The target was a STAS/SEC14 domain-containing protein from Bacteroidota.

Target sequence: MNQIARIENADGDVYAILSYQPSLNYLLMKWIGFCTDEELKQATLHMLKWQQTEGDPYNCRVHVHDTKEFDVAWVDTVDWIVNDFFDKAYDAGLRLNISVLSPDLFSKLSSEALFQQLGSKVPTQLFETLEAAESWIRNNGSTLNS

Starting minibinder sequence: SREEERLASKVKGIRYLIKRYRDALDSGEDIEKYGEDLLLLTKEELRELLSDPDKLSEYVKEMGLDKLPPEEQQEFFGIMKEIIDRYMQ

Modelled complex:
């Protein structure tokens, strides 16, 4: 796991950690605690920047969001993710979005709202653990190379 | 403030849950998937909460429900009761 960035709010607290997993070829955002909708968008744009610059060299087509420690109702950002971010990220090679679900009710509901978006350029899949997500990537990731 | 933003986030979550439940009822969907997992409370905890005014008052504050109009607060607790009734079988 290669750490790319630790993303801090204005108070200097880390609320997101961006990493690249070379063994399974996915980009990881680990979300920690609370952030605002604006801070969520800013961190997500770090993923876009990486995907636009490094996506082709690595042939990286998968983003994973580890929300196990995430304590945010981010449902209001779902439309922006689907209609702005995924549109741009798809053009940069993204083909699958994965959420590892939070035990926090409202974070979990937000992930489900994203999963239910019909017609999204990038489909979302949900898993209870990172290990389950990685097992799925190992078994199905080759279909994303076309 | 940061605390105000955190409470606002909880209020957004509650309003979304109310909307999802309302939509499921209107469409005739089975609401089983909105049970105890959505409330993060056991049936016993929910029953105790609804029967103890002090615990209910504390829950209202912790969830930010006191920022909602009384009608929305009553709707949320009506949903909680409906989920209990369906999953207490």
């Amino acid at each position: 796991m290669n750490q790319i960035a630790r993303i801090e709010n204005a108070d200097g607290d880390v609320y997101a950690i961006l990493s690249y997993q070379p063994s399974l070829n996915y980009l990881l955002m680990k979300w920690i605690g609370f952030c605002t909708d604006e801070e969520l968008k800013q961190a997500t744009l770090h993923m876009l920047k990486w995907q636009q610059t490094e996506g082709d060299p690595y042939n990286c087509r998968v983003h994973v969001h580890d929300t196990k420690e995430f304590d945010v109702a981010w449902v209001d950002t779902v439309d922006w993710i689907v209609n702005d971010f995924f549109d741009k990220a798809y053009d940069a090679g993204l083909r699958l979005n994965i959420s590892v679900l939070s035990p926090d009710l409202f974070s979990k509901l937000s992930s489900e709202a994203l999963f239910q978006q019909l017609g999204s350029k990038v489909p979302t899949q949900l898993f209870e653990t990172l290990e389950a997500a990685e097992s799925w990537i190992r078994n199905n990731g080759s279909t994303l190379n076309s | 403030s940061r605390e105000e933003e955190r409470l606002a986030s909880k209020v957004k979550g509650i309003r979304y849950l109310i909307k999802r439940y309302r939509d499921a009822l209107d469409s005739g969907e089975d609401i089983e998937k909105y049970g105890e997992d959505l409330l993060l409370l056991t049936k016993e905890e929910l029953r105790e909460l609804l029967s103890d005014p002090d615990k209910l008052s504390e829950y209202v504050k912790e969830m930010g429900l006191d920022k909602l109009p009384p009608e929305e607060q009553q709707e949320f607790f009506g949903i909680m009761k409906e989920i209990i009734d369906r999953y207490m079988q």

All structures were predicted rather than measured, and every outcome came from comparing the computed interfaces.

## Step 1: Three sites on helix 1

The binder variant E5->K, I14->W, L17->K was assessed against the starting design, the initial running best, and its predicted binding was worse. E5 had rested against target F34 and T36, I14 against target F106, and L17 against target L109. The variant could not be placed reliably, but tryptophan may have been too bulky and lysine too polar for their hydrophobic partners.

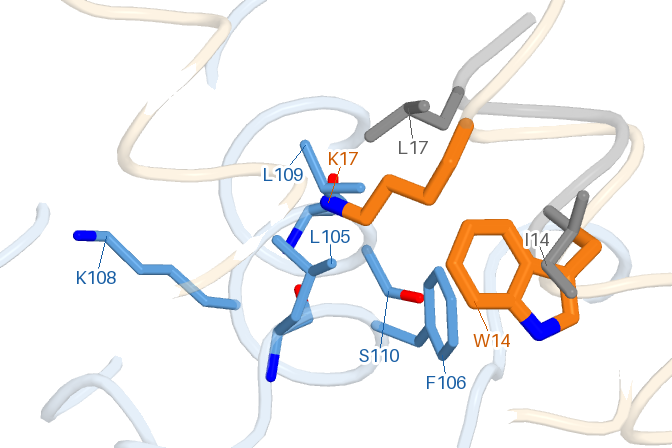
L17->K and I14->W are laid onto the earlier pose near target L105, F106 and L109, with old side chains gray, new ones orange and target residues blue. Here and below, any dashes link polar atoms that lie close in one sampled model; the text goes by what most predictions agree on, which may be fewer bonds.

## Step 2: Tyrosines for leucines

Modelling placed L17->Y, K33->I, L38->Y and L40->Y together below the running best. Binder L17 and the loop residues L38 and L40 had collectively covered target D104, L105 and L109, while K33 on helix 2 had no stable partner. No dependable pose emerged, though the larger, more polar tyrosines may have fitted the target leucines poorly.

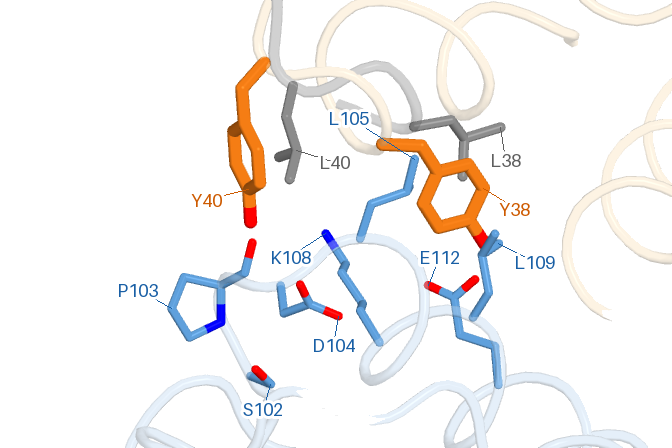
L40->Y and L38->Y are overlaid on the earlier pose beside target D104, L105 and L109.

## Step 3: The amino terminus and position 40

R2->Q, E5->H, R6->V and L40->A seemed to diminish predicted affinity. The three helix 1 residues had surrounded target F34, with R2 also forming a salt bridge to target E39. The new arrangement was uncertain, but glutamine lacked the charge for that bridge, and alanine offered target L105 less surface than leucine had.

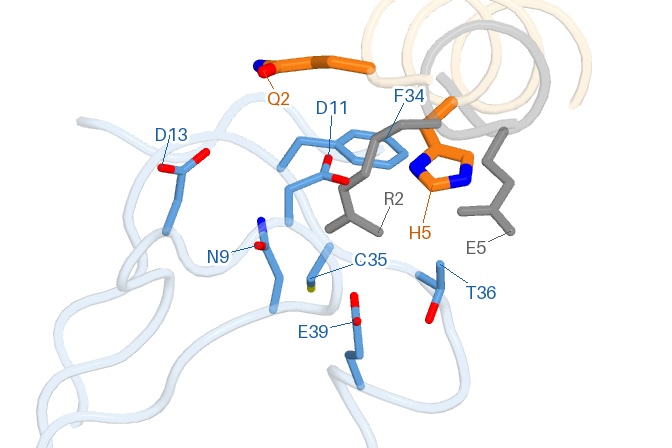
R2->Q and E5->H appear with target F34, T36 and E39.

## Step 4: Positions 2 and 38

With R2->L and L38->S, computed binding went down. The first replacement removed the charge facing target E39, and the second a hydrophobic side chain lying on target L105 and L109. Either loss could have mattered, and the variant had no reliable pose to examine.

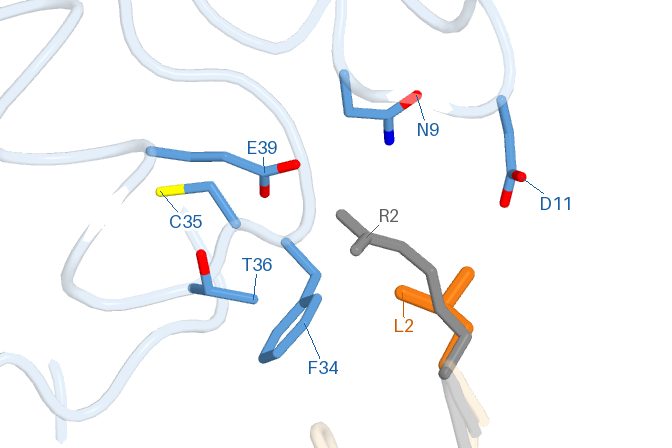
R2->L is shown near target F34 and E39.

## Step 5: Positions 6 and 13

The R6->E, G13->S variant was predicted to bind less well than the running best. On helix 1, R6 had leaned on target F34, while G13 had only grazed target A73 and F106. Although the complex was poorly defined, glutamate plausibly suited the aromatic ring less, and serine may have crowded the space left by glycine.

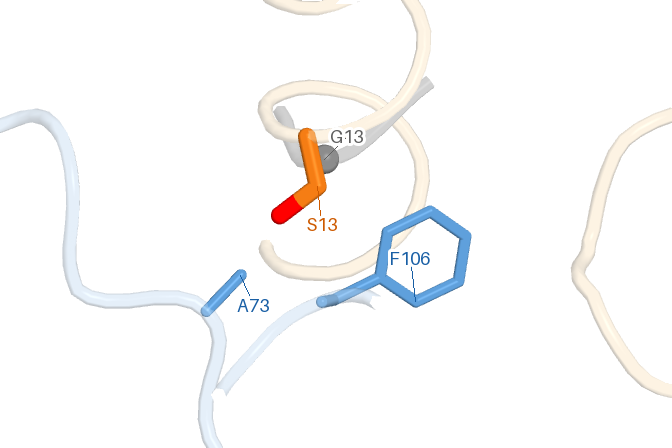
G13->S is drawn with target A73 and F106.

## Step 6: Two basic and two hydrophobic sites

The prediction for R2->S, K12->F, L40->F and M63->V fell below the running best. R2 and K12 had supplied helix 1's salt bridges to target E39, D37 and D76, while L40 had met target L105 and M63, on helix 4, target F106. Losing both positive charges was a possible cause, but no trustworthy pose supported it.

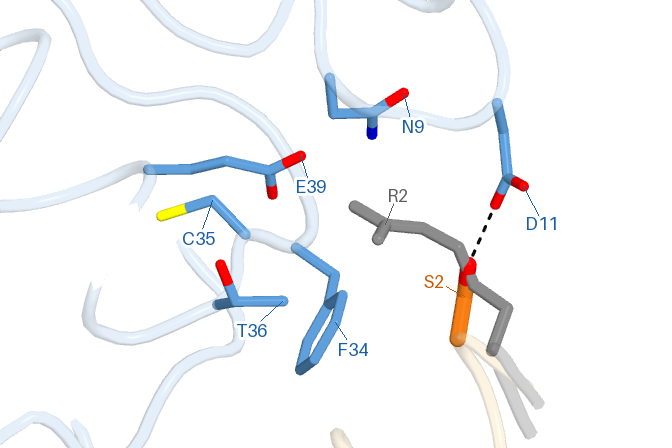
R2->S appears beside target D11, F34 and E39.

## Step 7: Positions 9 and 69

S9->N with P69->T appeared to enhance predicted affinity greatly, and this variant became the running best. On helix 1, asparagine kept serine's hydrogen bond to the backbone of target A73 and added packing against target F34 and A73. Elsewhere, binder R20 paired with target E112, and L40 reached target F106 as M63 left it. Loop position 69 made no lasting contact before or after, so the longer polar side chain at position 9 was the likelier contributor, although it was not tested alone.

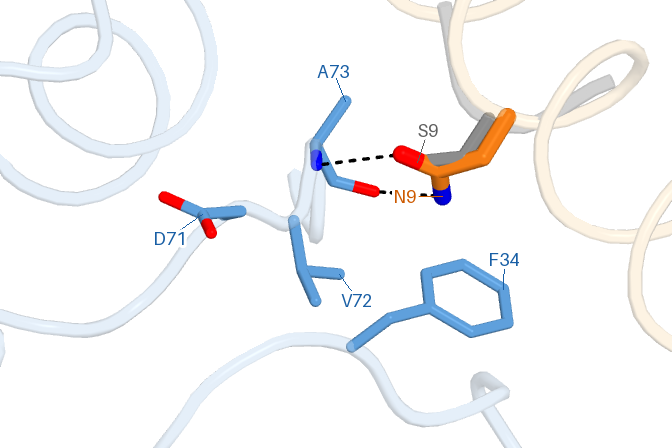
S9->N is shown with target F34, V72 and A73.

## Step 8: The middle of helix 1

For N9->M, K12->W and G13->M, modelled binding dropped sharply. Methionine's side chain could not donate a hydrogen bond to target A73, tryptophan could not form salt bridges with target D37 and D76, and position 13 gained bulk near target F106. These remained possible explanations, since the binder's placement was uncertain.

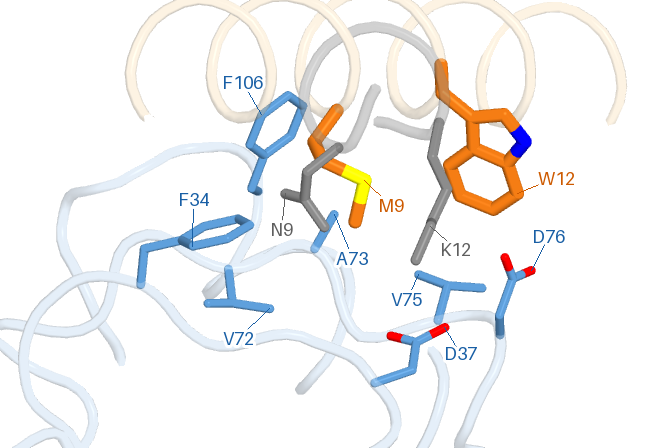
K12->W and N9->M appear with target F34, D37, A73 and D76.

## Step 9: Along helix 1

The E5->L, G13->N, Y16->V, R20->H variant was compared with the running best, and its predicted binding was judged far worse. E5 had touched target F34 and T36, Y16 had covered target V75 and L109, and R20 had bridged to target E112. No clear pose was found. Valine and histidine may have fallen short of their partners, and asparagine may have crowded the glycine site.

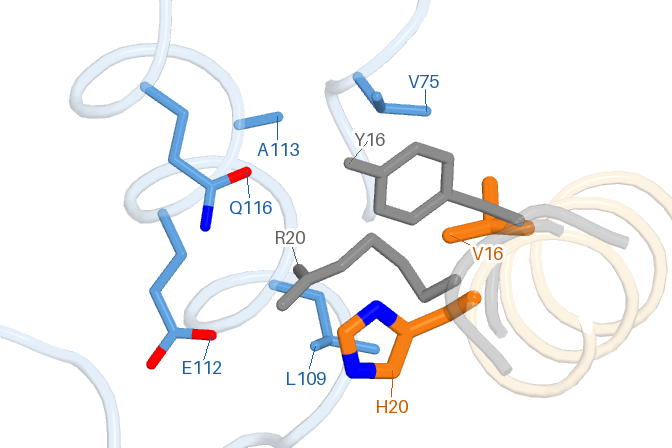
Y16->V and R20->H are drawn near target V75, L109 and E112.

## Step 10: Positions 9 and 37

Modelling ranked the binder replacements N9->S and D37->L far below the running best. The binder's loop residue D37 had merely brushed target L105, whereas its N9 had engaged target F34 and A73. Because T69 was retained, the result fitted a role for asparagine in step 7, though the second replacement and an unsettled pose left doubt.

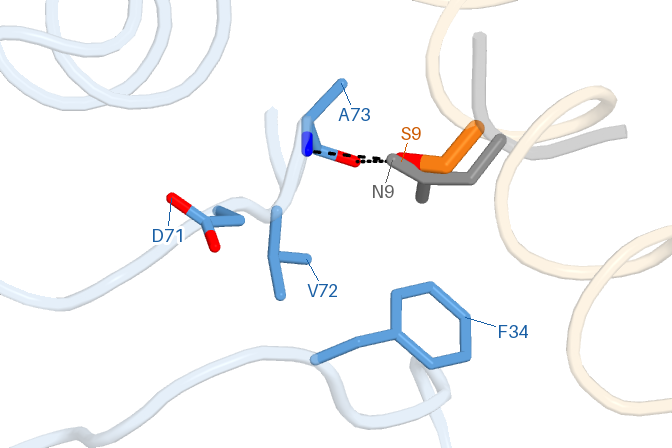
N9->S is shown beside target F34, V72 and A73.

## Step 11: Positions 2, 12 and 40

R2->H, K12->M and L40->F seemed to reduce computed affinity considerably. H2 hydrogen-bonded to target D11 instead of engaging target F34 and E39. M12 touched target A73 and D76 without lysine's salt bridges, while F40 kept leucine's partners. The bridge from binder R20 to target E112 also disappeared, along with some packing, suggesting that the new neutral contacts could not make up for lost charge pairs.

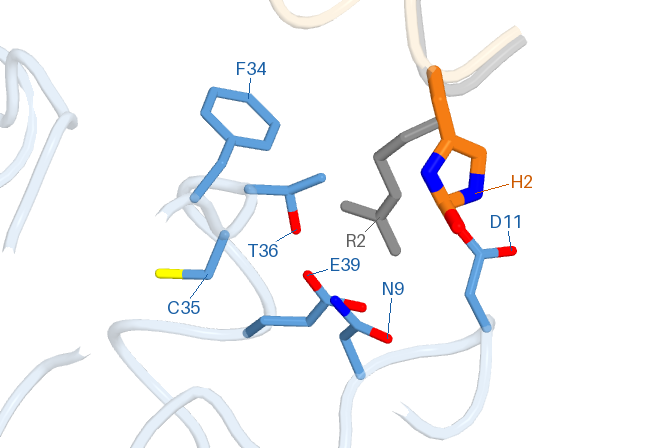
R2->H appears with target D11, F34 and E39.

## Step 12: Positions 2 and 14

With R2->D and I14->V, predicted binding fell steeply. Aspartate gave up arginine's contacts with target F34 and E39 and brought a negative charge close to target D11. V14 still met target F106, although binder L38 left target L109. The charge reversal beside an acidic patch was the more probable cause.

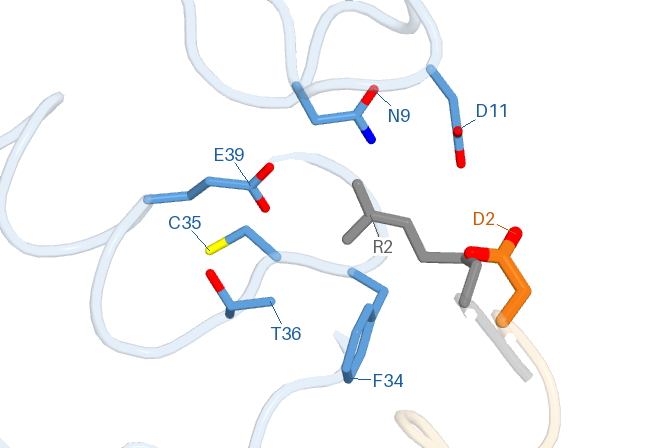
R2->D is drawn near target D11, F34 and E39.

## Step 13: Exchanging arginine and lysine

Set against the running best, the R2->K, K12->R variant was predicted to bind far more weakly. K2 stayed on target F34 but lost the bridge to target E39, and R12 paired with target D76 but not target D37. Binder L17 took over from L38 on target L109. Both charges were conserved, so side-chain length and shape apparently mattered too.

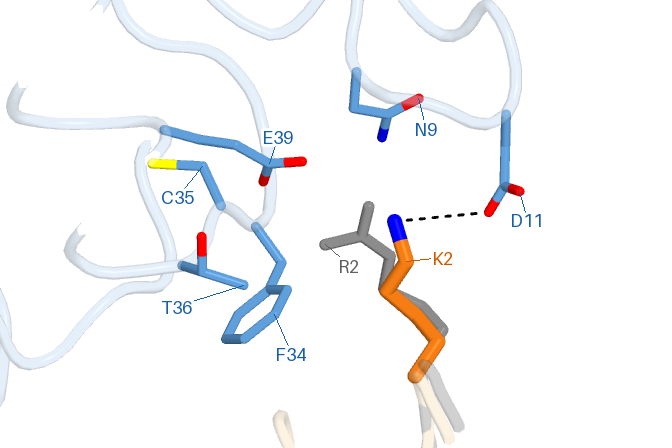
R2->K is shown with target F34 and E39.

## Step 14: Positions 9, 16 and 39

The computed ranking put N9->H, Y16->L and L39->F far beneath the running best. Histidine may not have reproduced asparagine's fit against target F34 and A73, and leucine offered target V75 and L109 less surface than tyrosine. Loop residue L39 had scarcely reached target L105. Without a dependable pose, the cause stayed open.

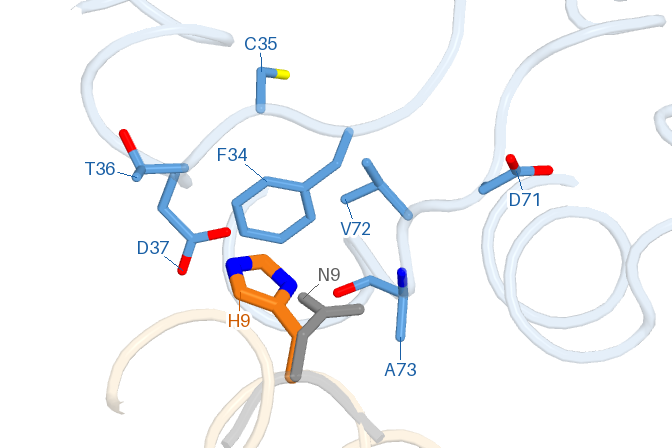
N9->H appears beside target F34, V72 and A73.

## Step 15: Positions 6, 14, 39 and 59

R6->I, I14->M, L39->E and Y59->L appeared to lower predicted affinity. I6 and M14 preserved the contacts with target F34 and F106, respectively, while neither E39 nor L59, on helix 4, engaged the target steadily. Binder L40 lost target F106 as L17 gained target L109. These exchanges did not clearly explain the decline.

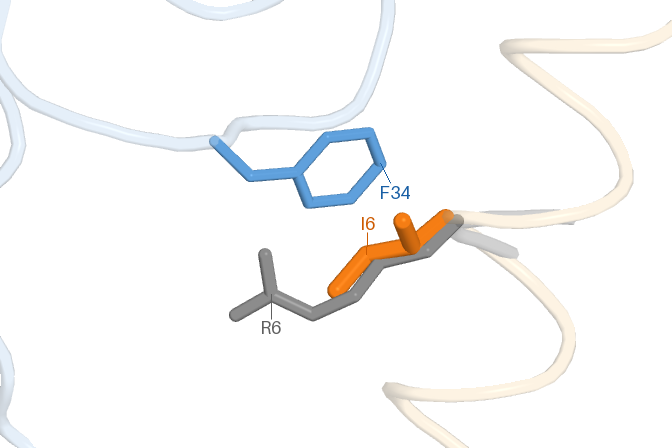
R6->I is drawn with target F34.

## Step 16: Helices 3 and 5

For R47->D, Q74->Y and F76->R, modelled binding went up, and all three were carried into the running best. Unlike the original glutamine, Y74 on helix 5 engaged the target, lying against its L105 and hydrogen-bonding to its K108, a pairing suited to a ring with a polar tip. Positions 47 and 76 remained without stable partners.

The pose also shifted. Binder K10 formed a salt bridge and Q73 a hydrogen bond with target D104, and P70 met target P103, while binder L38 and L40 released target L105, F106 and L109. Helix 5 thus seemed to take over from the loop, although no single replacement could be credited.

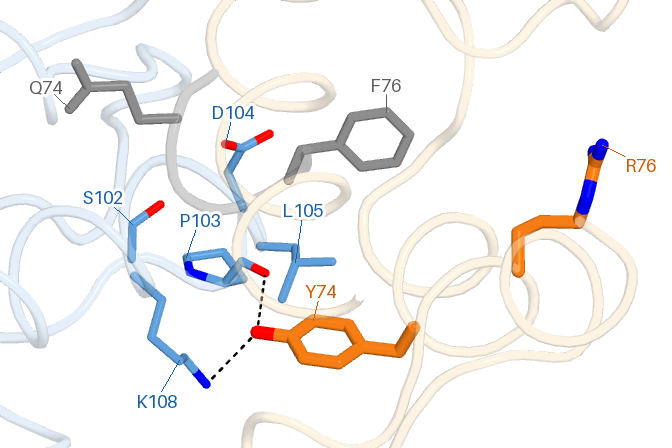
Q74->Y and F76->R are shown with target P103, D104, L105 and K108, the old binder laid onto the new pose.

## Step 17: Positions 15, 42, 46 and 67

The R15->K, T42->S, L46->I, K67->E variant was predicted to bind better than the running best and replaced it. None of these sites, on helix 1, helix 3 and the loops, held a steady target contact before or after, so the effect was presumably indirect. Binder K81 gained packing against target L105 and L109 and succeeded R20 as the partner of target E112. Binder Y87 and M88 lost their contacts with target F115 and F127.

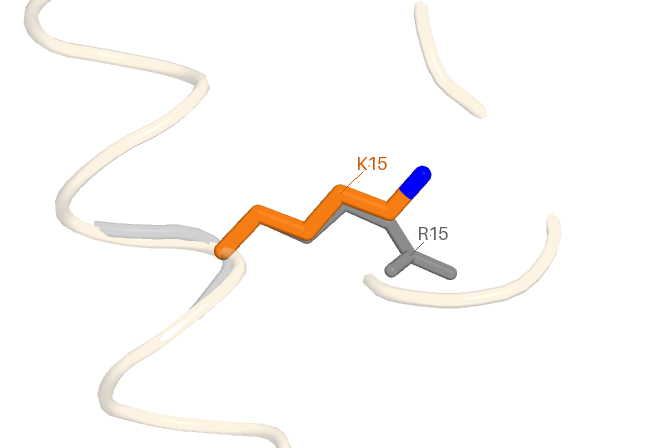
R15->K is shown with no target residue near enough to be drawn.

## The resulting design

The step 17 design was the overall best, with predicted binding far better than at the start. It carried S9->N, R15->K, T42->S, L46->I, R47->D, K67->E, P69->T, Q74->Y and F76->R.

Final sequence: SREEERLANKVKGIKYLIKRYRDALDSGEDIEKYGEDLLLLSKEEIDELLSDPDKLSEYVKEMGLDELTPEEQYERFGIMKEIIDRYMQ

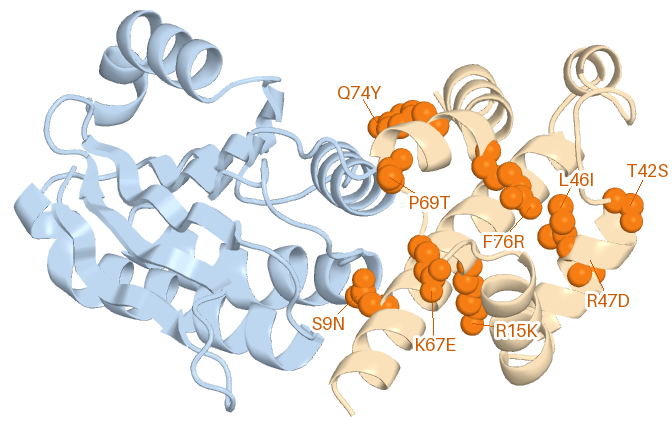
The final complex shows the target in pale blue, the binder in pale orange and side chains that differ from the start as orange spheres.

The predictions favored an interface carried by binder helices 1 and 5. On helix 1, they favored basic side chains facing the target's acids: R2 at E39, K10 at D104 and K12 at D37 and D76. Binder R2, E5, R6 and N9 surrounded target F34, with asparagine also bonding to the backbone of target A73. The hydrophobic or aromatic I14, Y16 and L17 covered target V75, F106 and L109. On helix 5, P70, Y74 and F77 supplied packing and Q73 hydrogen bonds along target P103 to F106, while K81 laid its long side chain over target L105 and L109 and paired with target E112.

The predictions disfavored variants that replaced binder R2 or K12, even with the same charge, put an acid near target D11, enlarged binder G13, or exchanged binder N9 for serine, methionine or histidine. Because every step combined replacements, these preferences for individual positions remained inferences.